# Designing a minibinder against phosphoglycolate phosphatase

The target is phosphoglycolate phosphatase from Gammaproteobacteria.

Target sequence: MSLFEGWPDLVCFDLDGTLIDSVPDISKALDIALQSVGAAKAGEERARAWVGFGSSKLVSQALEWSGISIDTHESCHSAFLKAYFESVSENTTLYPNVEALLKAFKYNGVPMALITNKPSVFVKPILEHFGLSDYFSWQLGGDTLEEKKPSPVPLLHCSESIEAAPERCLMIGDSVADARAAQAANFKSVLVSYGYNHGIELSTLNPDVVIDDLAELLM

Starting binder sequence: MSDDDDPGDRAFRELLRMIRRVISLYRRKRERGDSANPRQDELYLRALERFEEYLLREHRANR

Co-folded model of the target and the binder:
């Protein structure tokens, strides 16, 4: 890899918007929740615009769009979480070249961590669904440690456990939280352009590189 | 005025009941030694317990 003299000592991955497109299942759960409070379905395109800030914010944005009182937020949010828990991966897909990249790191002896702000209860079923659990020595959800991204804590937790120098470690993600966590940890950073970035120009986040396809890391 | 008639409280109770049922199933599996993958089941059980704590905390904050 051109970012390192050879391979990194550790690679950390975001999940939503980096490895998986989770919007189809999030949209399904959101529409169930909206209907439970008397609102129209928002649909996948609207849900895609709102994903990335956590489920509480997602529900707030949907209620604001629908014109339903924010006073229904708890009911709607609970309905969303229930529906998502019941069907977390049915329509979720891998982005191109995910498995090829993970295999390349594994074959070259690079330890890998999954570091997501998604609650850990949703992480295990998703990884099992895709057969990806064995690639990751750490599977950290947003609630696994006392701090989550953009805090460097989850990144440093992994690098320190194997005594890897931070500047030999890589964070691959799609959002502000990923870039900020990497910078605070002194990790190298890659942002993918296809994720959930809400029109933010990724170069303004000062990643080491922006890529359009994970296969670019194999060149 | 009943908590059962509050839509927010009902939706929360249904979700919490569902999570607690799954926690109970995994705890019983651990007690019996029936797990095909005890390490992975234990990690999931911890994740379920953290989710329960989150739900309780969020519900209290909304009251």

Every structure and binding outcome here is predicted by computation, and none has been measured.

1. What happens if the binder's second helix takes two replacements, Phe51 to Tyr and His59 to Gln? Predicted binding is greatly reduced. In the starting design, Phe51 sits against the target's Leu81, Val121 and Phe122, while His59 hydrogen-bonds to the target's Glu74. The variant cannot be placed reliably. A tyrosine hydroxyl may be unwelcome among those hydrophobic side chains, but either replacement could be responsible. The starting design remains the current lead.

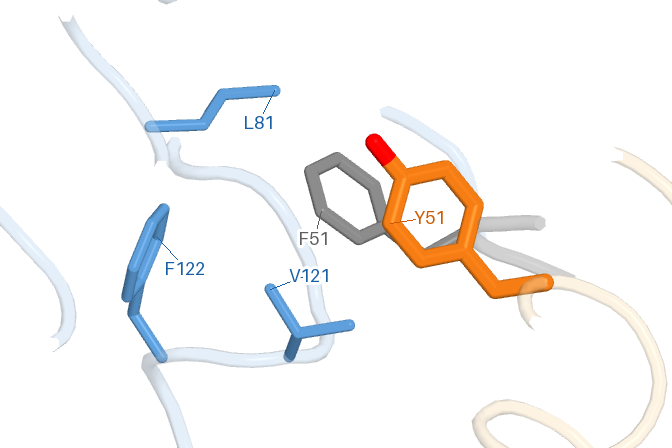
Phe51 to Tyr beside target Leu81, Val121 and Phe122, with the old side chain gray, the new one orange and target residues blue. The close-ups each come from a single predicted structure, whose polar contacts are dashed; the text counts only contacts that most of the models share.

2. How does the first helix take Gly8 to Met together with Glu14 to Tyr? Computed binding goes down sharply. Gly8 only grazes the target's Glu74 and Ser75, and Glu14 lies just within reach of its Lys82. The model finds no dependable arrangement for the variant. Added bulk, or the loss of a negative charge near a lysine, might matter, but such light contacts do not settle the cause.

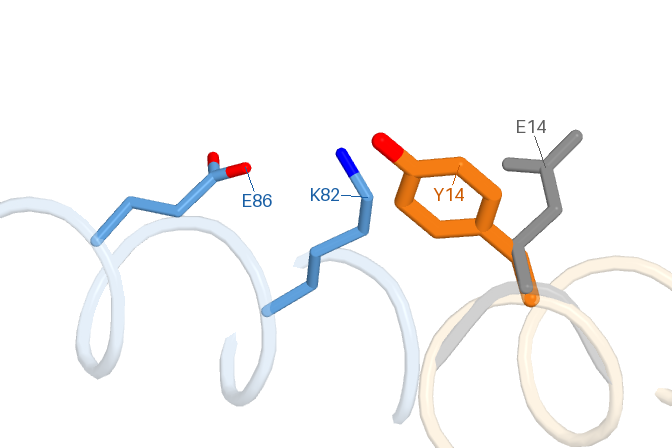
Glu14 to Tyr near target Lys82 and Glu86, with the variant laid onto the earlier design's pose.

3. What if Phe51 to Tyr is paired with Phe12 to Met, in the first helix? By the model, this variant is far less likely to bind. Phe12 only skims the target's Glu74 and Ser78, and the new contacts are uncertain. Suspicion falls on Tyr51, which this variant shares with the first, although it is never tested alone.

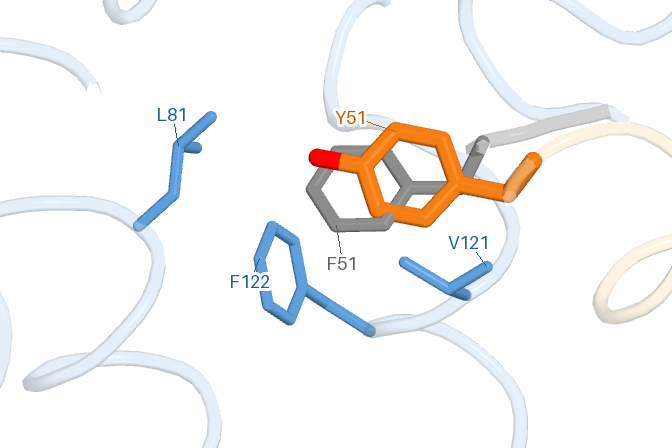
Phe51 to Tyr with target Leu81, Val121 and Phe122.

4. What comes of Leu48 to Phe and Phe51 to Gln, a turn apart on the second helix? Predicted binding falls a long way. Leu48 rests on the target's Phe85 and Val121, so it and Phe51 cover one hydrophobic patch. The variant has no trustworthy placement. Glutamine probably covers that patch poorly, and a new ring at position 48 need not fit where leucine does.

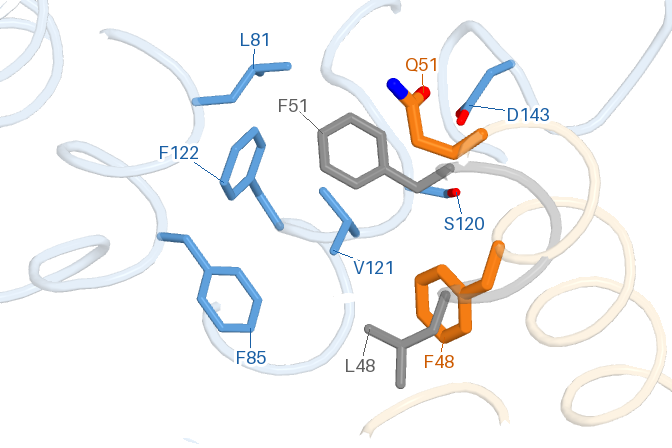
Phe51 to Gln and Leu48 to Phe near target Leu81, Phe85, Val121 and Phe122.

5. How does the binder fare with one replacement in each helix, Ala11 to Lys and Arg50 to Gln? Computed binding drops steeply. In the current lead, Ala11 touches the target's Ser75, while Arg50 hydrogen-bonds to its Ser120, lies against Thr144 and forms a salt bridge with Asp143. The variant sits differently: Lys11 has no consistent partner, and Gln50 hydrogen-bonds to the target's Glu74 and Ser78. Losing arginine's reach and charge may release an anchor for the original orientation.

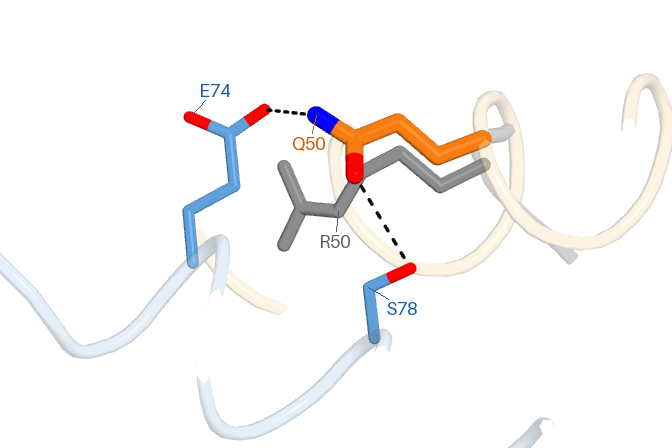
Arg50 to Gln with target Glu74 and Ser78, the old binder laid onto the new pose.

6. What do Leu15 to Ala and Met18 to Phe do in the middle of the first helix? They greatly reduce predicted binding. Leu15 lies against the target's Ser78, Leu81 and Lys82, and Met18 continues along that helix over Lys82, Phe85 and Glu86. Where the variant would sit is unclear. Alanine may leave a gap, and a rigid ring may follow this surface less well than flexible methionine.

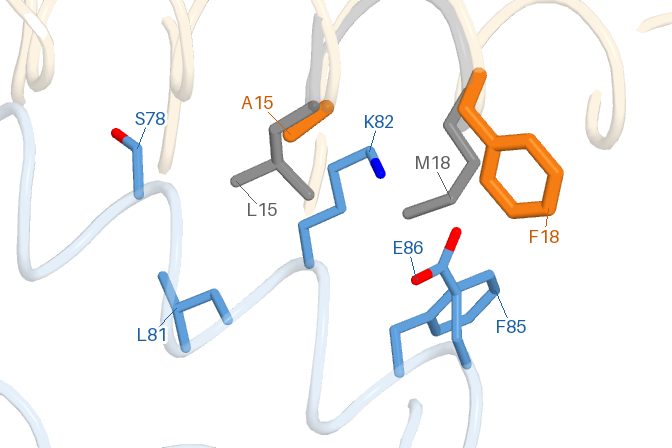
Met18 to Phe and Leu15 to Ala near target Ser78, Leu81, Lys82 and Phe85, with the variant laid onto the earlier pose.

7. Where do Leu48 to Gly and Arg50 to Tyr take the design? It becomes much less likely to bind, by the model, and no reliable complex emerges. Glycine removes the side chain that meets the target's Phe85 and Val121, and it tends to loosen helices. Tyrosine cannot reproduce the salt bridge to the target's Asp143. Either loss could account for the result.

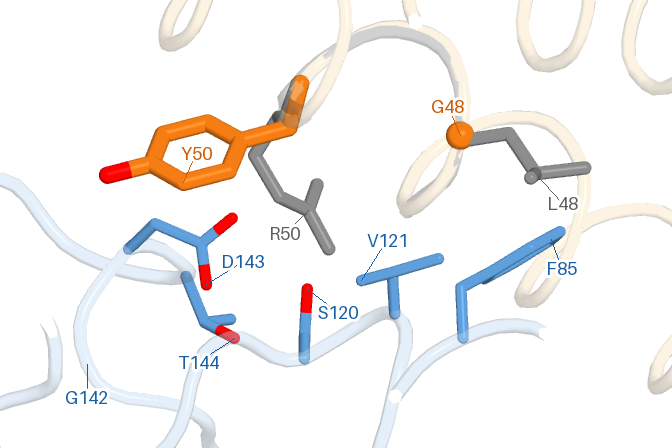
Arg50 to Tyr and Leu48 to Gly near target Phe85, Val121, Asp143 and Thr144, with the variant laid onto the earlier pose.

8. What is the effect of Met18 to Lys with Ala47 to Asn, one on each helix? Computed binding goes far down. Met18 normally covers part of the target's Phe85, and Ala47 fits against its Ser120 and Val121. The variant's placement is unresolved, but lysine would bring a positive charge near the target's Lys82, and asparagine might crowd a spot suited to a small residue.

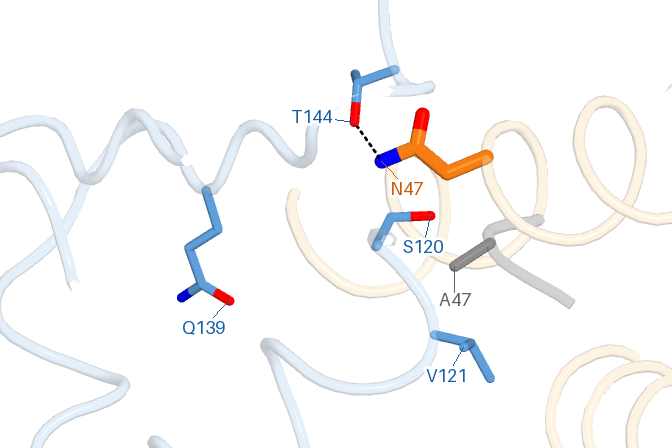
Ala47 to Asn among target Ser120, Val121, Gln139 and Thr144.

9. What if the first helix carries Ala11 to Phe and Val22 to Pro? Predicted binding is heavily reduced. Where Ala11 meets the target's Ser75, Phe11 spreads over its Ser36, Ser78, Ala79 and Lys82. Pro22, however, loses valine's contact with the target's Phe85. Proline lacks the backbone hydrogen-bond donor that a helix relies on, so distortion may outweigh anything the new ring offers.

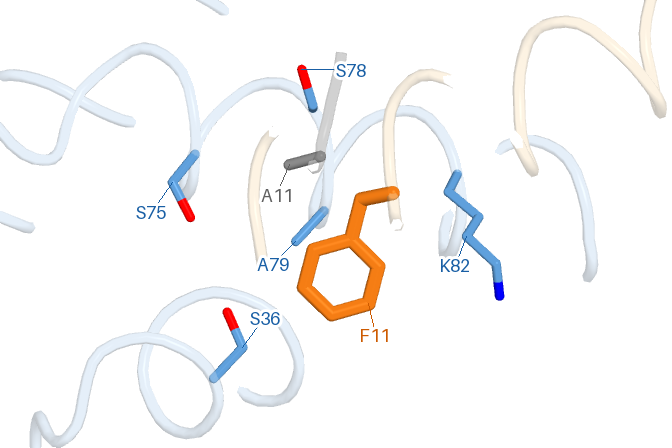
Ala11 to Phe with target Ser36, Ser75, Ser78, Ala79 and Lys82.

10. How do the neighboring replacements Arg50 to Asn and Phe51 to His turn out? Computed binding declines by a wide margin. Asn50 only brushes the target's Thr144, and His51 keeps Val121 but not Leu81 or Phe122. Binder Ile19 and Leu48 also leave the target's Phe85. New contacts, including a hydrogen bond from binder Tyr44 to the backbone of target Val121, apparently cannot make up for the lost salt bridge and hydrophobic cover.

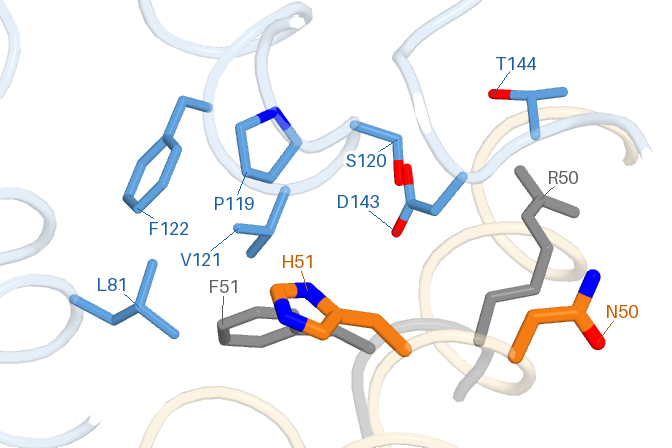
Phe51 to His and Arg50 to Asn near target Leu81, Val121, Phe122, Asp143 and Thr144.

11. What follows from Tyr26 to Glu in the first helix and His59 to Arg in the second? Predicted binding is improved. Tyr26 has no consistent partner, whereas Glu26 forms a salt bridge with the target's Lys124. Arg59 turns histidine's hydrogen bond with the target's Glu74 into another salt bridge. Binder Ile19 also gains target Val121, though binder Glu14 and Lys29 come near like charges. Charge pairing plausibly explains the gain, but the replacements cannot be credited separately. Both carry forward in the current lead.

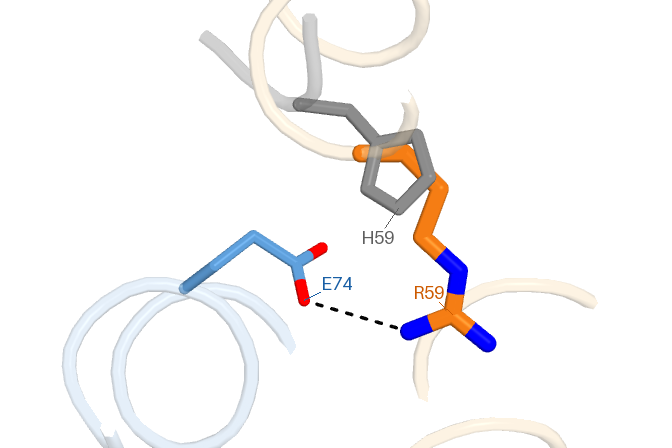
His59 to Arg beside target Glu74.

12. How does this lead respond to Val22 to Ala and, early in the second helix, Asp41 to Asn? Computed binding goes down. Ala22 scarcely reaches the target's Phe85, against which valine sits. Asp41 has a salt bridge with the target's Lys124 in the current lead; Asn41 makes a hydrogen bond instead, and binder Glu26 loses its bridge to that lysine too. Thinner packing and weaker charge pairing may both contribute.

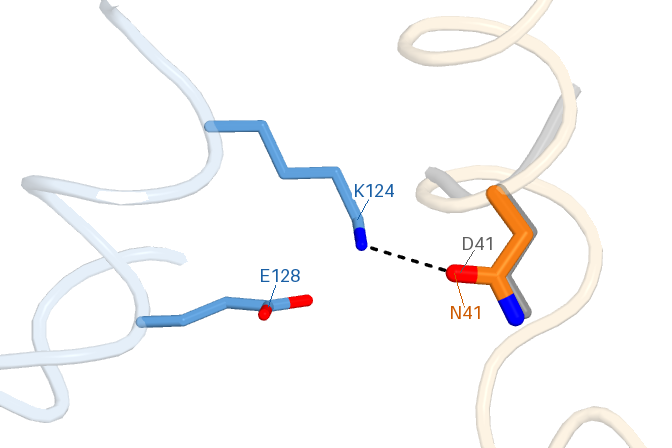
Asp41 to Asn near target Lys124 and Glu128, the old binder laid onto the new pose.

13. What about Val22 to Leu combined with Leu48 to Val? Predicted binding is essentially unchanged. Leu22 still meets the target's Phe85, and Val48 still meets its Val121. These positions seem to tolerate modest changes of size, at least in this combination, when both stay hydrophobic. Neither replacement is kept.

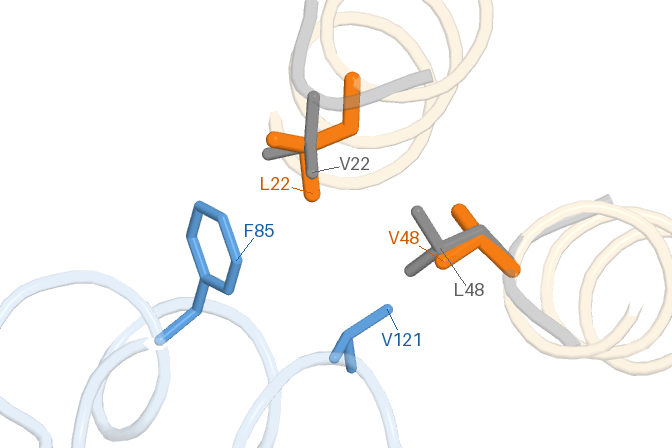
Val22 to Leu and Leu48 to Val with target Phe85 and Val121.

14. What happens with Ala47 to Gly and Asn62 to Ala, in the middle and at the end of the second helix? Computed binding goes up. In the current lead, Ala47 presses on the target's Asp143 and Thr144. Gly47 makes only glancing contact there, while binder Arg50 gains packing against target Asp143 and Leu145. Ala62 touches the target's Glu74, as asparagine does. Removing a methyl group may let Arg50 settle closer, or alanine may steady the helix end. This variant, with both replacements, becomes the current lead.

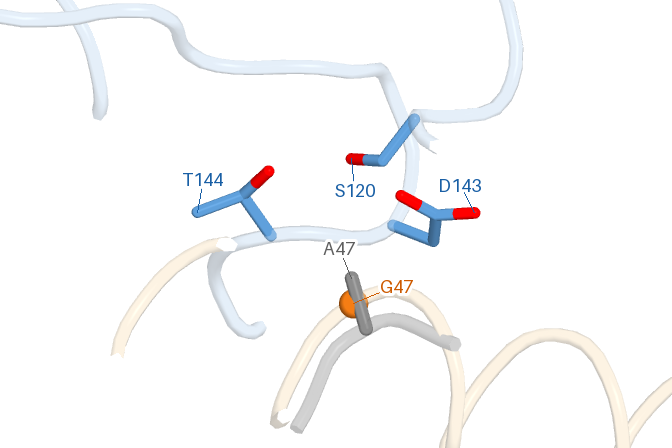
Ala47 to Gly beside target Ser120, Asp143 and Thr144.

15. How do Phe12 to Asp in the first helix and Leu55 to Glu in the second affect the design? By the model, it is far less likely to bind. Phe12 lightly contacts the target's Glu74 and Ser78, and Leu55 just reaches its Leu81. The variant cannot be positioned with confidence. Acids may be poorly suited beside a glutamate and a leucine, or the original hydrophobic residues may support the binder's own fold.

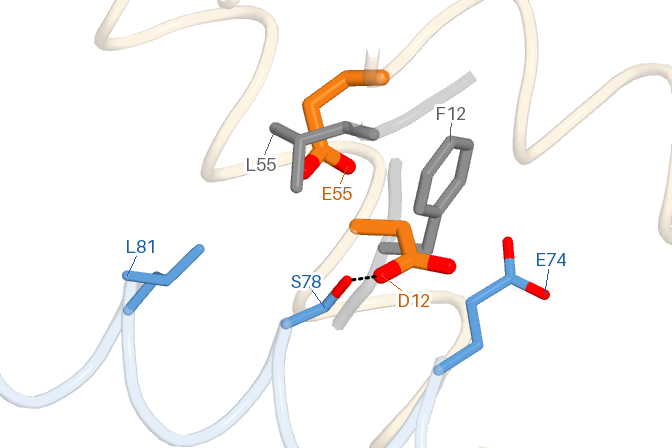
Phe12 to Asp and Leu55 to Glu near target Glu74, Ser78 and Leu81.

16. What results from Leu15 to Tyr along with Arg63 to Tyr at the binder's tail? A large reduction in predicted binding follows. Tyr15 keeps the target's Leu81 and Lys82 but trades Ser78 for Phe85. Tyr63 grazes the target's Glu74, where arginine has no lasting contact. Although some contacts appear elsewhere, binder Ile19 loses target Phe85 and binder Phe51 loses target Val121. This suggests that the larger ring at position 15 disturbs the central packing.

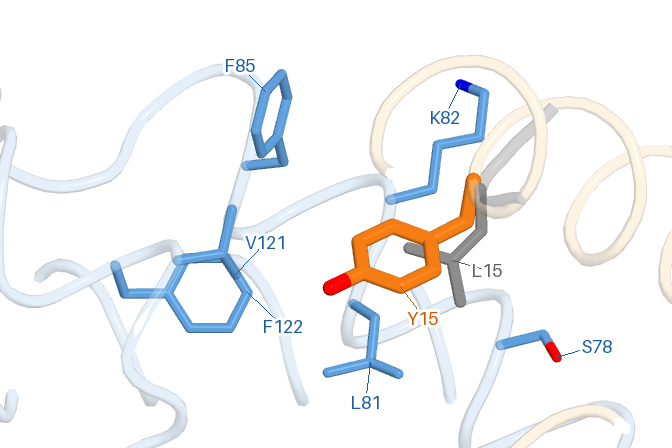
Leu15 to Tyr among target Ser78, Leu81, Lys82 and Phe85.

17. How does the second helix handle Leu43 to Ile and Arg50 to Val? Computed binding falls sharply. Leu43 rests against the target's Thr144, which Ile43 hardly reaches. In the current lead, Arg50 hydrogen-bonds to the backbone of target Asp143 and Thr144 and lies against Leu145; Val50 keeps only a faint contact with Asp143. A short side chain with no hydrogen-bond donor probably cannot do arginine's job, though Ile43 may share the blame. Neither replacement is kept.

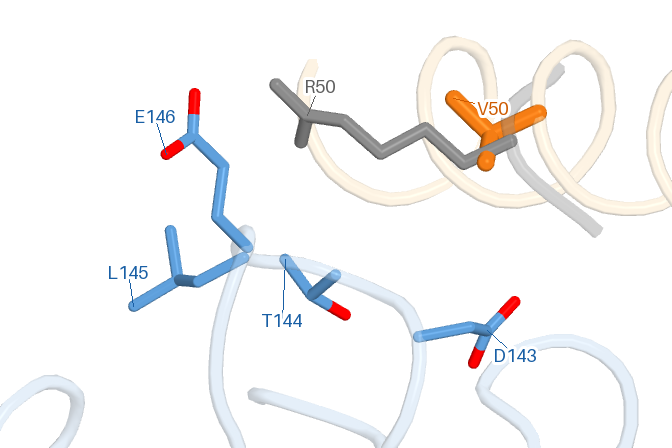
Arg50 to Val with target Asp143, Thr144, Leu145 and Glu146.

The best design overall is variant 14, which carries Tyr26 to Glu, Ala47 to Gly, His59 to Arg and Asn62 to Ala. Its predicted binding is greatly improved over the start, and its interface is modelled with confidence.

Final binder sequence: MSDDDDPGDRAFRELLRMIRRVISLERRKRERGDSANPRQDELYLRGLERFEEYLLRERRAAR

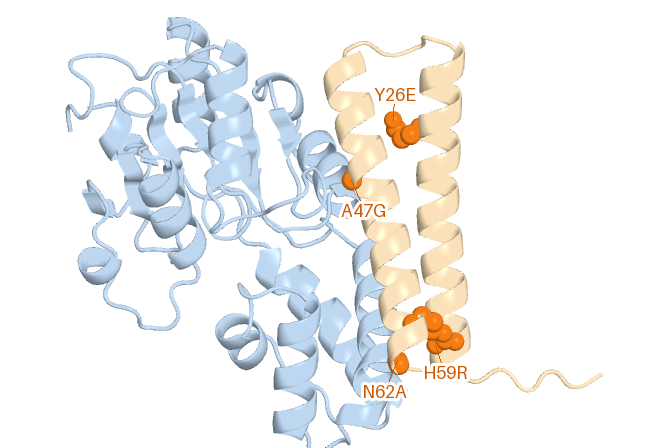
The whole final complex, with the target pale blue, the binder pale orange and side chains that differ from the start as orange spheres.

Against this target, the predictions favor a hydrophobic center. Binder Leu15, Met18, Ile19, Val22, Leu48 and Phe51 cover the patch around the target's Leu81, Phe85 and Val121. Leucine at 15, methionine at 18 and phenylalanine at 51 appear worth preserving, while positions 22 and 48 accept an exchange of valine and leucine.

Around that center, they favor matched polar groups: an acid at binder position 26 for target Lys124, an arginine at 59 for target Glu74, and an arginine at 50 to hydrogen-bond with the target loop at Asp143 and Thr144. Small residues suit binder positions 47 and 62.

The predictions argue against polar replacements in the hydrophobic center, large changes of size at 15, proline at 22, acids at 12 and 55, and giving up Arg50. Because every variant changes two residues at once, each preference is an inference, best supported at positions 50 and 51, where every replacement tried accompanies a large fall in computed binding.